The target is a protein from Actinomycetota annotated as proteasome subunit alpha, and the sequence used here may be just one domain of it. The binder is a nanobody (VHH) of 119 residues.

Target sequence: MRPFASSRLSKGAKADLGIAKSEKVMAVGTQLPSGEMLVVATNRALYLQSSGERLRWDELSKAIWAEPILTLTLIDDLGQVIGGRAIELGRATDLPAAIYDRVTDSVIVSERADLGNGAGAMLVARRNSDADQIWWSVVFEAGLDPKDPALITRATKELSQLRASLGI

Starting nanobody: QGQLVESGGGLVQPGGSLRLSCADAGSDFRLYAMAWYRQAPGKERELVARISSFGDARYADFVKGRFTISRDNAKSTLYLQMNSLKPEDTAMYYCARIERADFGIEYYWGQGTRVTVSA

The two are predicted to dock like this:
């Protein structure tokens, strides 16, 4: 039902990017300045030909499209921001929509825990697209010390309760 | 602008069917994942079904093939076809637009439509 065939990618290009035969290509674009380097969104990951990077959807907390710049926020296995990418797209067919869809789909649960005295944290479950495993993170609100033992204790309790109520 | 309006709820006998609709007045409907949630009396709100902007559907285990989520981007409308209804399906059913936030996702909720399944 899409107006473009966003999965048009030659078998040679798939192989060169390391995209598995079983991966579904969802959108293809190109990166400036050359306009020849591919940016490919699959059901599992974002592939950046220019850097050789493969970014799983659950390794991204945010993707912002402000034409022509795609801005990505990367997170570690604890859910903490570790960096970003700013990518100028030359051809941006369905790519921003696919990226937005995939980052959103990677988040299974997102709830704010009230830790008292106005303090809060986000409790987030994400699905690792390669391992089909759910992992949880706690992201304290800005201004809070993430190493504060009292905050950690209260957040851990809230997380345990949420996981028990959801069975995951 | 951006309001979600559910319809199609009602009273139905066990084994019956209903089709819920959710109209989204927003111009960006096609870009968002959408979901149906439900809340039975005395219970927490729970996911029923979720559909990505690309049409990939996911279902809660209790659905077991009885419900089908779908979307019509031209009409900015989300649907839930519910078949083989059981008394335990009695709940308020909520449409949700799933929006990205800095800490994960946020939900924009409709006001709900009531489904009652009883003999």
């Amino acid at each position: 039902m899409r107006p473009f065939a966003s999965s048009r990618l030659s078998k040679g290009a798939k192989a060169d990017l390391g995209i598995a035969k079983s991966e579904k290509v969802m959108a293809v674009g190109t990166q400036l300045p050359s306009g020849e380097m591919l940016v490919v969104a699959t059901n599992r990951a974002l592939y950046l030909q220019s850097s050789g990077e493969r970014l799983r959807w659950d390794e991204l907390s945010k993707a912002i499209w402000a034409e022509p710049i795609l801005t990505l926020t990367l997170i570690d296995d604890l859910g903490q921001v570790i960096g970003g990418r700013a990518i100028e797209l030359g051809r941006a067919t369905d790519l921003p929509a696919a990226i937005y869809d995939r980052v959103t789909d990677s988040v299974i649960v997102s709830e704010r825990a009230d830790l008292g005295n106005g303090a809060g944290a986000m409790l987030v479950a994400r699905r690792n697209s390669d391992a089909d495993q759910i992992w949880w993170s706690v992201v304290f609100e800005a201004g809070l010390d993430p190493k504060d033992p009292a905050l950690i204790t209260r957040a851990t309790k809230e997380l345990s309760q949420l996981r028990a109520s959801l069975g995951i | 602008q951006g309001q979600l309006v559910e319809s199609g709820g009602g009273l139905v006998q066990p084994g019956g069917s209903l089709r819920l609709s959710c109209a989204d007045a927003g111009s960006d409907f096609r870009l968002y994942a959408m979901a149906w949630y439900r809340q039975a009396p005395g219970k927490e709100r729970e996911l029923v079904a979720r559909i990505s902007s690309f049409g990939d559907a996911r279902y809660a285990d209790f659905v077991k093939g009885r419900f089908t989520i779908s979307r019509d981007n031209a009409k900015s409308t989300l649907y839930l076809q519910m078949n083989s209804l059981k008394p335990e399906d009695t709940a308020m059913y909520y449409c949700a637009r799933i929006e990205r936030a800095d800490f994960g996702i946020e939900y924009y909720w409709g006001q709900g439509t009531r489904v009652t399944v009883s003999a």

The site centres on a helical stretch of the target from Asp94 to Asp105. It offers nonpolar surface at Pro96, Ala97, Ala98, Tyr100 and Val103, interspersed with charges at Asp101, Arg102 and Asp105. Strand residues, among them Met26, Lys62, Trp65, Met122 and Val139, extend the site. Positions count from 1 along the sequences shown, not by Kabat or IMGT.

The starting nanobody meets the helix with all three binding loops, CDR1, CDR2 and CDR3, and CDR3 also spreads over the strands. A script chose the edits, applying each to the best design so far. All structures are predictions, and designs are ranked by a computational score, not by experiment. In the close-ups, the old side chain is gray, the new one orange and the target's residues blue.

## Trial 1: D102Y

D102Y, in CDR3, ranked far worse than the starting design. The binder's Asp102 had formed a salt bridge with the target's Lys62. Tyrosine removes the negative charge and puts a large ring in place of a short side chain, and either change could be responsible. The variant had no confident pose, meaning that its placement on the target was too uncertain to read contacts from. In such cases we can reason only from the old contacts.

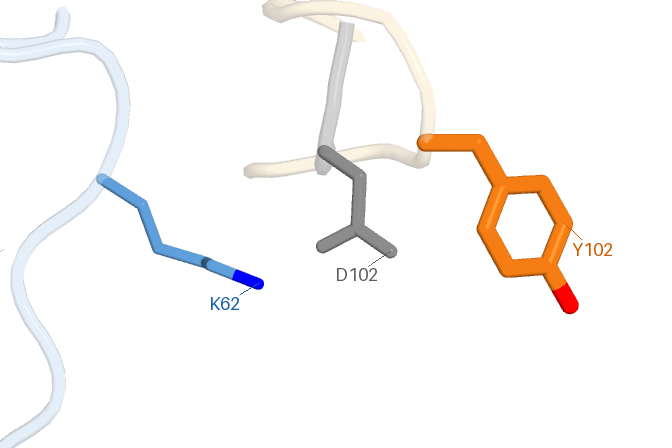
D102Y beside target Lys62, with the variant laid onto the earlier design's pose. The close-ups each come from a single predicted structure, whose polar contacts are dashed; the description keeps to bonds found in a majority of the models.

## Trial 2: F54I and R58P

The CDR2 pair F54I and R58P ranked far worse than the start. The binder's Phe54 had rested against target Met26, Ala97, Ala98 and Asp101. Its Arg58 had made a salt bridge with target Asp105, while also sitting near the like charge of target Arg127.

Alanines on a helix leave a shallow surface that suits a flat ring, and branched isoleucine may cover it poorly. Proline removes the charge and constrains the backbone. No reliable pose emerged, and the effects of the two edits cannot be separated.

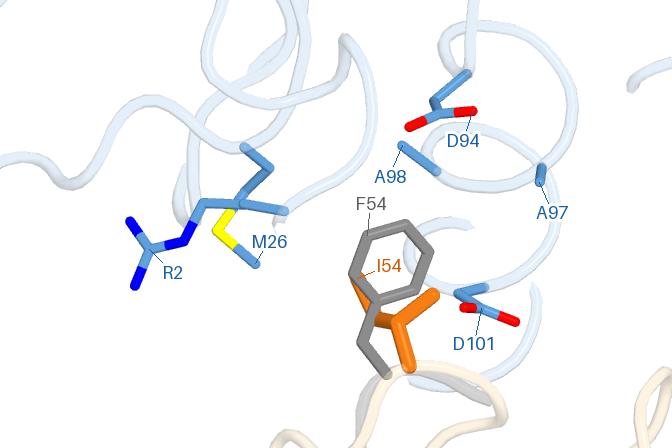
F54I with target Arg2, Met26, Asp94, Ala97, Ala98 and Asp101.

## Trial 3: S53K and I105T

S53K with I105T ranked far worse than the start. In CDR2, Ser53 had hydrogen-bonded to target Asp101 through both side chain and backbone. In CDR3, Ile105 had packed on target Val107 and made a backbone hydrogen bond to target Ser110.

A lysine near an aspartate looks attractive, but it may be too long for a space that serine fitted. Threonine can keep a backbone bond, yet offers valine less nonpolar surface. The variant could not be placed with confidence, and either edit might explain the drop.

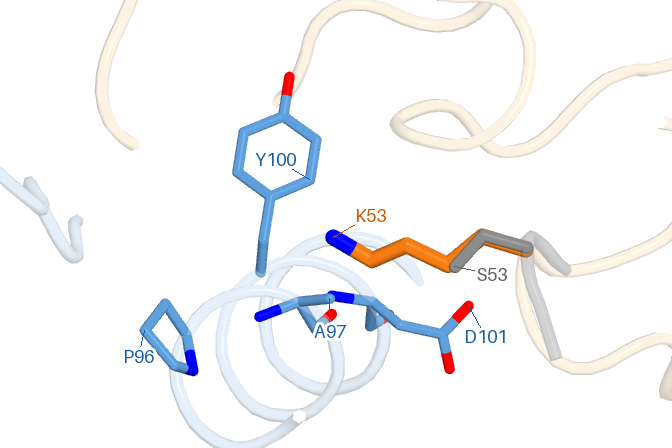
S53K laid onto the earlier design's pose, with target Pro96, Ala97, Tyr100 and Asp101.

## Trial 4: S52R

S52R ranked worse than the start. Ser52, in CDR2, was another hydrogen-bond partner of target Asp101. Arginine could in principle pair with that acid, but it needs much more room and brings positive charge toward target Arg102. With no dependable pose, crowding and repulsion are only plausible explanations. A nearby opposite charge does not ensure that a substitution will help.

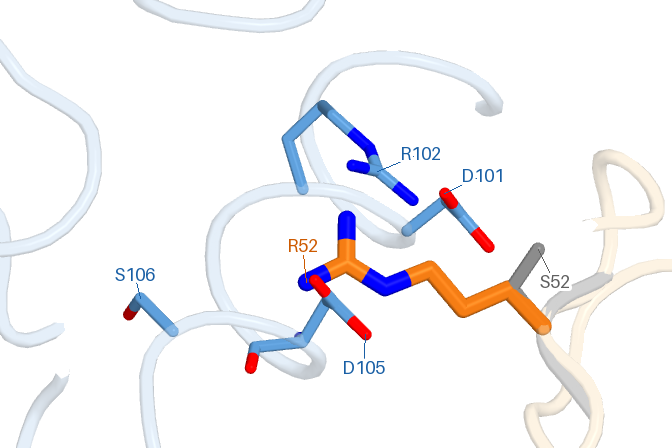
S52R laid onto the earlier design's pose, with target Asp101, Arg102, Asp105 and Ser106.

## Trial 5: F54V

F54V ranked far worse than the start. This edit isolates the CDR2 ring that lay across target Met26, Ala97, Ala98 and Asp101, and without it the prediction found no confident pose. Valine is hydrophobic too, but it is short and branches next to the backbone, so it probably cannot span the same patch.

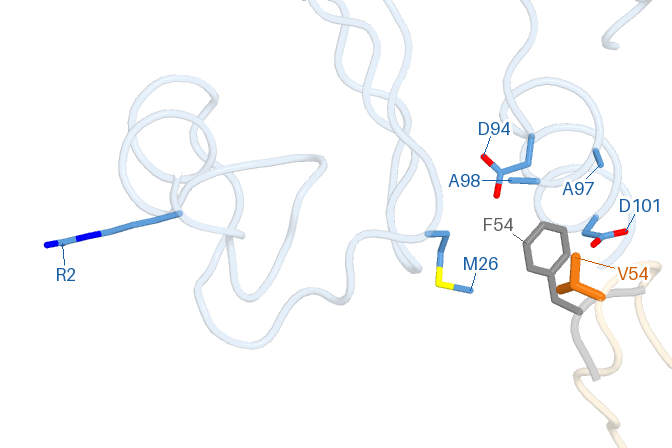
F54V with target Arg2, Met26, Asp94, Ala97, Ala98 and Asp101.

## Trial 6: R50Y and F54L

R50Y with F54L ranked worse than the start. The binder's Arg50, in CDR2, had donated hydrogen bonds to the target backbone at Thr104 and Val107, an arrangement that tyrosine's hydroxyl would struggle to copy. Leucine keeps position 54 nonpolar but lacks the flat face that covered the target's alanines.

The fall was milder than for F54V, perhaps because leucine reaches farther than valine. That reading is tentative, since two residues changed and the pose was uncertain.

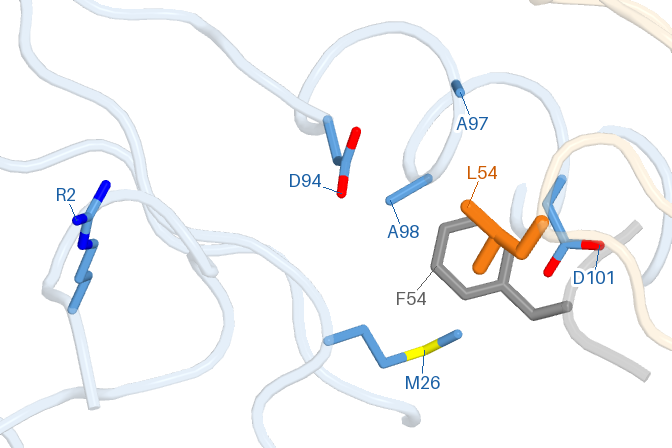
F54L with target Arg2, Met26, Asp94, Ala97, Ala98 and Asp101.

## Trial 7: Y32V and S52N

Y32V with S52N ranked far worse than the start. The binder's Tyr32, in CDR1, had packed against target Tyr100, and valine offers that ring much less surface. Asparagine can form hydrogen bonds, but holds its polar group farther out than the Ser52 hydroxyl that met target Asp101. Lost packing and altered geometry are both candidates, and there is no trustworthy pose to decide between them.

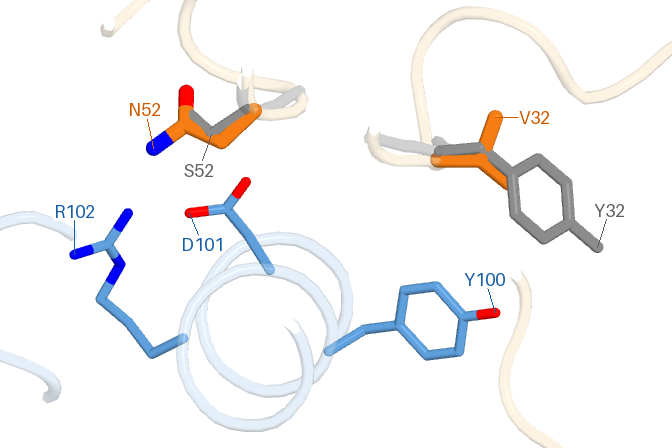
S52N and Y32V laid onto the earlier design's pose, with target Tyr100, Asp101 and Arg102.

## Trial 8: R50H and R58I

R50H with R58I ranked worse than the start. These edits remove the CDR2 arginines that reached the backbone of target Thr104 and Val107 and the carboxylate of target Asp105. Histidine is shorter and usually neutral, and isoleucine cannot make a salt bridge. The pose was uncertain, but a loss of polar contacts at this end of the helix is a reasonable inference.

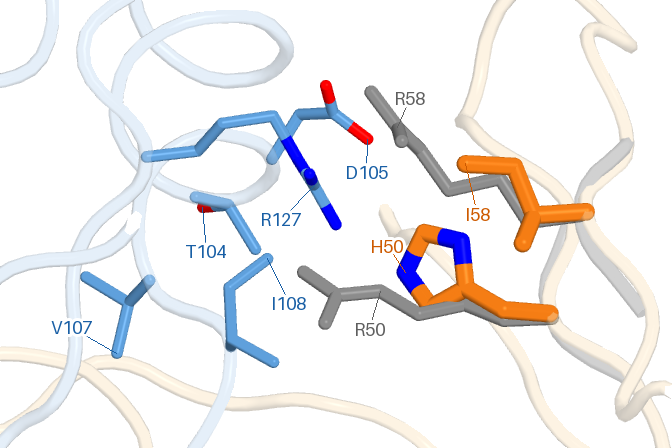
R58I and R50H laid onto the earlier design's pose, with target Thr104, Asp105, Val107, Ile108 and Arg127.

## Trial 9: Y32F and F54T

Y32F with F54T ranked far worse than the start and gave no confident pose. Phenylalanine at binder position 32 retains a ring that could pack on target Tyr100. Threonine at position 54 puts a small, partly polar group where a ring had covered target Met26 and the alanines. Its resemblance in shape to valine makes it the likelier cause, although Y32F was never tested alone.

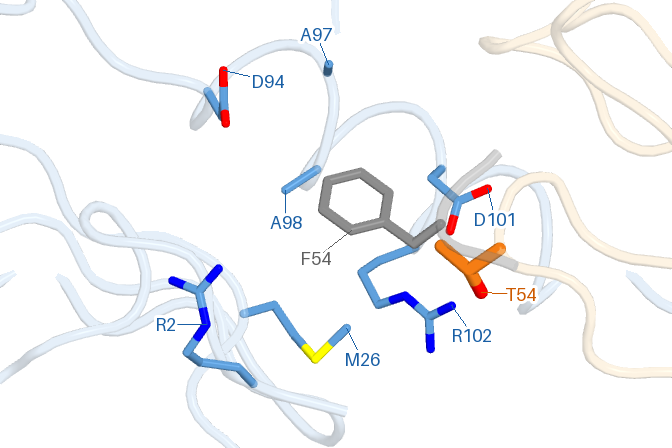
F54T with target Arg2, Met26, Asp94, Ala97, Ala98, Asp101 and Arg102.

## Trial 10: F54Y

F54Y ranked far worse than the start. The ring that packed on target Met26, Ala97, Ala98 and Asp101 is still present, and only a hydroxyl has been added, yet the binder could no longer be placed reliably. The hydroxyl may lack room, or may be buried without a hydrogen-bond partner. Taken with F54V, this suggests that the patch is selective about both size and polarity.

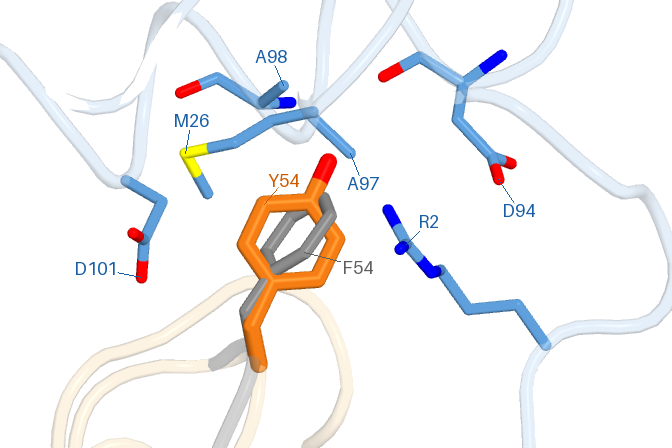
F54Y laid onto the earlier design's pose, with target Arg2, Met26, Asp94, Ala97, Ala98 and Asp101.

## Trial 11: R50H

R50H alone ranked worse than the start. Histidine probably cannot reach the backbone of target Thr104 and Val107 as the binder's arginine did, though no confident pose confirms this. The result also clarifies trial 8: R50H is enough to lower the rank, so that trial says little about R58I.

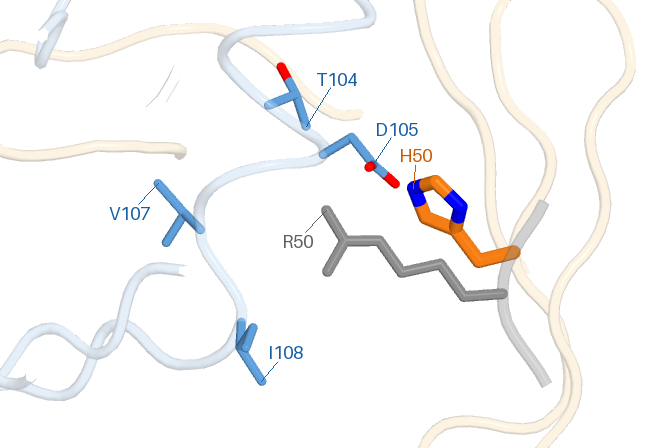
R50H with target Thr104, Asp105, Val107 and Ile108.

## Trial 12: R100M

R100M, in CDR3, ranked far better than the start and became the running best. The binder's Arg100 had hydrogen-bonded to the backbone of target Ser61 and packed on target Tyr100, Val103 and Thr104. Met100 keeps the packing on Tyr100 and Val103 and adds target Lys62 and Ala63.

These surroundings are largely nonpolar, with a positive lysine alongside. Methionine probably suits them because it is long and flexible like arginine but carries no charge to bury.

Contacts changed elsewhere too. The binder's Leu31, in CDR1, gained packing on target Trp65, Pro96 and Ala97, while binder Arg50 and Ser52 lost their hydrogen bonds. A single edit can redistribute contacts across the loops, and the ranking reflects the whole exchange.

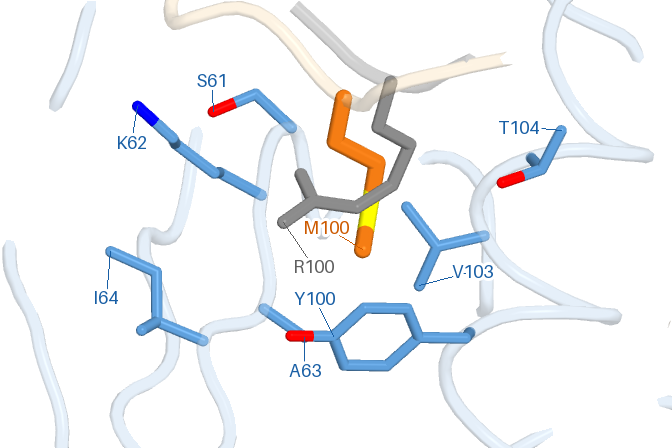
R100M with target Ser61, Lys62, Ala63, Ile64, Tyr100, Val103 and Thr104.

## Trial 13: R58N and M100V

R58N with M100V ranked worse than the R100M design. The binder's Asn58 made no steady contact, so the salt bridge to target Asp105 was gone. Val100 packed on target Lys62, Val103 and Thr104 but missed target Ala63 and Tyr100, which methionine had reached. Binder Asp102 gained packing on Lys62, apparently too little to compensate. The lost charge pair, the shorter reach or both could explain the result.

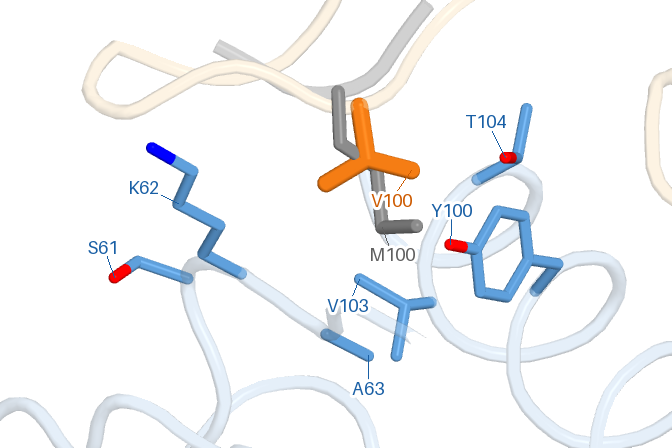
M100V with target Ser61, Lys62, Ala63, Tyr100, Val103 and Thr104.

## Trial 14: S53Y and A101Q

S53Y with A101Q ranked far worse than the R100M design. In that design, binder Ser53 only grazed target Ala97 and Asp101. Tyr53 packed on both and made a backbone hydrogen bond to Asp101. In CDR3, Gln101 hardly touched the target, much like the alanine before it.

Binder Arg50 and Met100 also gained hydrogen bonds. However, Leu31 lost its packing on target Trp65, Pro96 and Tyr100, and Arg58 came near the like charge of target Arg127. The added bulk may have shifted the nanobody at the expense of CDR1, though neither edit was isolated. New local contacts have to be weighed against losses elsewhere.

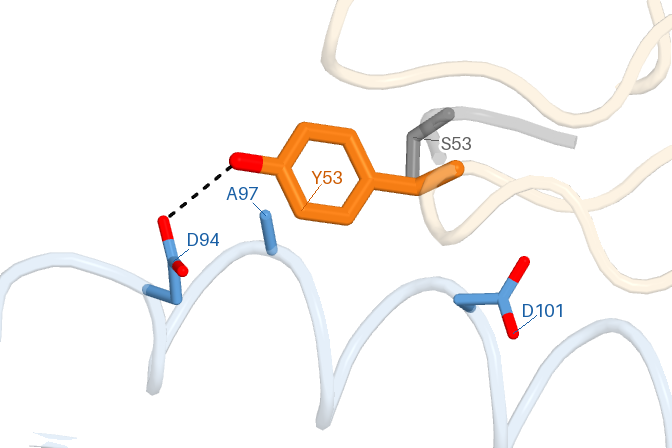
S53Y with target Asp94, Ala97 and Asp101.

## Trial 15: I98H

I98H, in CDR3, ranked far worse than the R100M design. The binder's Ile98 had packed on target Thr104, whereas His98 made no steady contact. A polar, planar ring is probably a poorer partner for threonine's methyl group than an aliphatic chain is.

Binder Arg50 gained packing on target Asp105, and Ser52 recovered its hydrogen bond to target Asp101. But as in trial 14, Leu31 left target Trp65, Pro96 and Tyr100, and Arg58 approached target Arg127. The recurrence suggests that this arrangement is unfavorable.

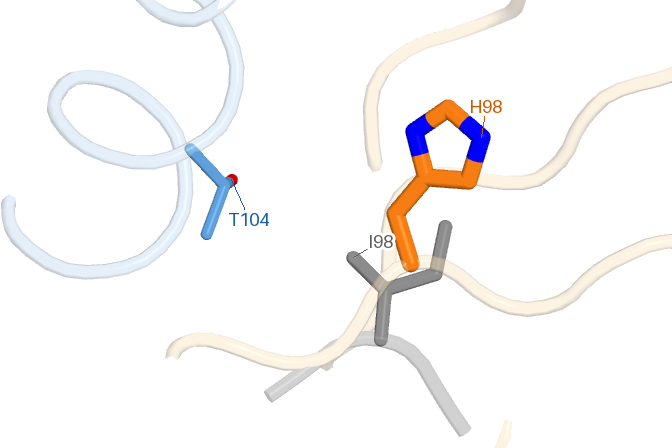
I98H with target Thr104.

## Trial 16: S53G and I98L

S53G with I98L ranked better than the R100M design and became the running best. The binder's Gly53 made no steady contact, a small sacrifice because serine had barely touched target Ala97 and Asp101. Leu98 preserved the packing on target Thr104. Elsewhere, binder Arg50 regained its hydrogen bond to the Thr104 backbone, and Asp102 gained packing on target Val81.

Glycine may let CDR2 relax against the helix, or leucine's different branching may fit Thr104 more comfortably. Since the edits came together, neither can take the credit.

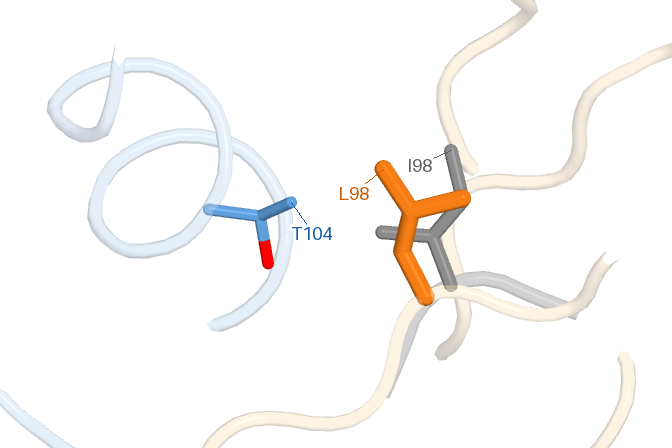
I98L with target Thr104.

## Trial 17: A33I

A33I, in CDR1, ranked about the same as the trial 16 design, which was retained. The binder's Ala33 had barely reached target Thr104, while Ile33 packed on both Thr104 and Asp105. Binder Arg50 moved its hydrogen bonding from the backbone of target Thr104 to that of Asp105 and Val107, and Gly53 gained a backbone hydrogen bond to target Asp101. Against this, Leu31 lost its packing on target Trp65 and Pro96. The gains and losses appear to have roughly cancelled.

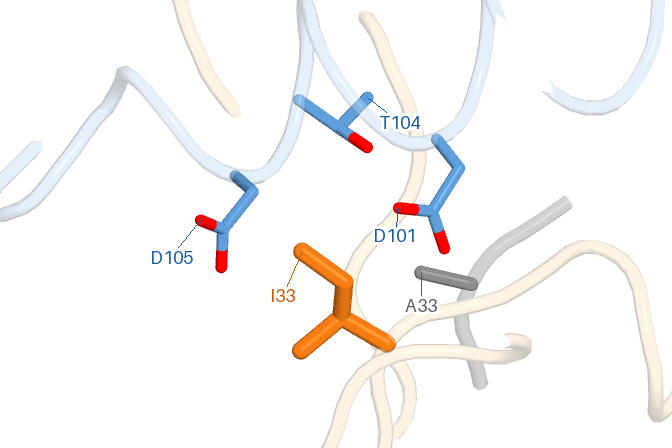
A33I with target Asp101, Thr104 and Asp105.

## The final design and what the target favors

The best design overall came from trial 16. It carries S53G, I98L and R100M, ranks far better than the start and has a confidently predicted interface. Whether it really binds is unknown.

Final nanobody: QGQLVESGGGLVQPGGSLRLSCADAGSDFRLYAMAWYRQAPGKERELVARISGFGDARYADFVKGRFTISRDNAKSTLYLQMNSLKPEDTAMYYCARLEMADFGIEYYWGQGTRVTVSA

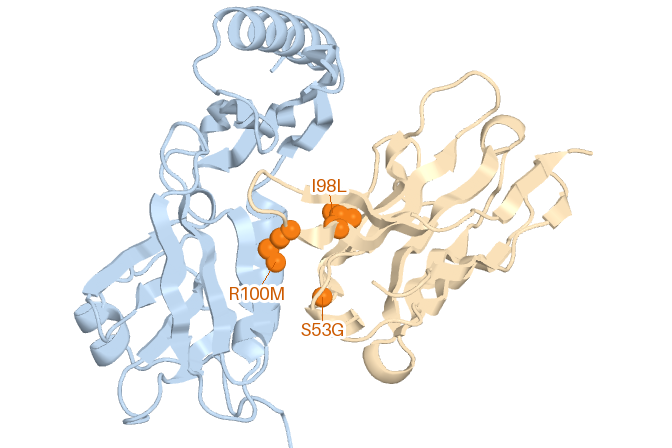
The whole final complex, with the target pale blue, the binder pale orange and the side chains that differ from the start as orange spheres.

The predictions favor well-fitted nonpolar side chains along the target helix. The clearest case is binder position 100, where a long, uncharged methionine spans target Lys62, Ala63, Tyr100 and Val103. Position 98 favors an aliphatic residue, leucine or isoleucine, against target Thr104. Position 54 favors phenylalanine, which ends up on target Asp94, Ala97 and Ala98; every variant that replaced it ranked lower. In CDR1, Tyr32 meets target Tyr100, and Leu31 covers target Trp65, Pro96, Ala97 and Tyr100. Leu31 was never edited, but no variant that lost part of that packing rose in rank.

Polar contacts complete the interface. The predictions favor arginine at binder position 50, reaching the backbone of target Thr104, and aspartate at 102, paired with target Lys62. Binder Arg58 pairs with target Asp105, though it was only changed alongside other residues. Farther along CDR3, Phe103 packs on target Met122 and Val139, and Ile105 packs on target Thr104 and Val107 with a backbone hydrogen bond to Ser110. Neither was tested individually.

The rankings argue for keeping binder positions 52 and 53 small, and against histidine at 50 or 98, arginine at 100 and tyrosine at 54 or 102. They also argue against gaining contacts in one loop at the cost of drawing the binder's Leu31 away from its patch on the target.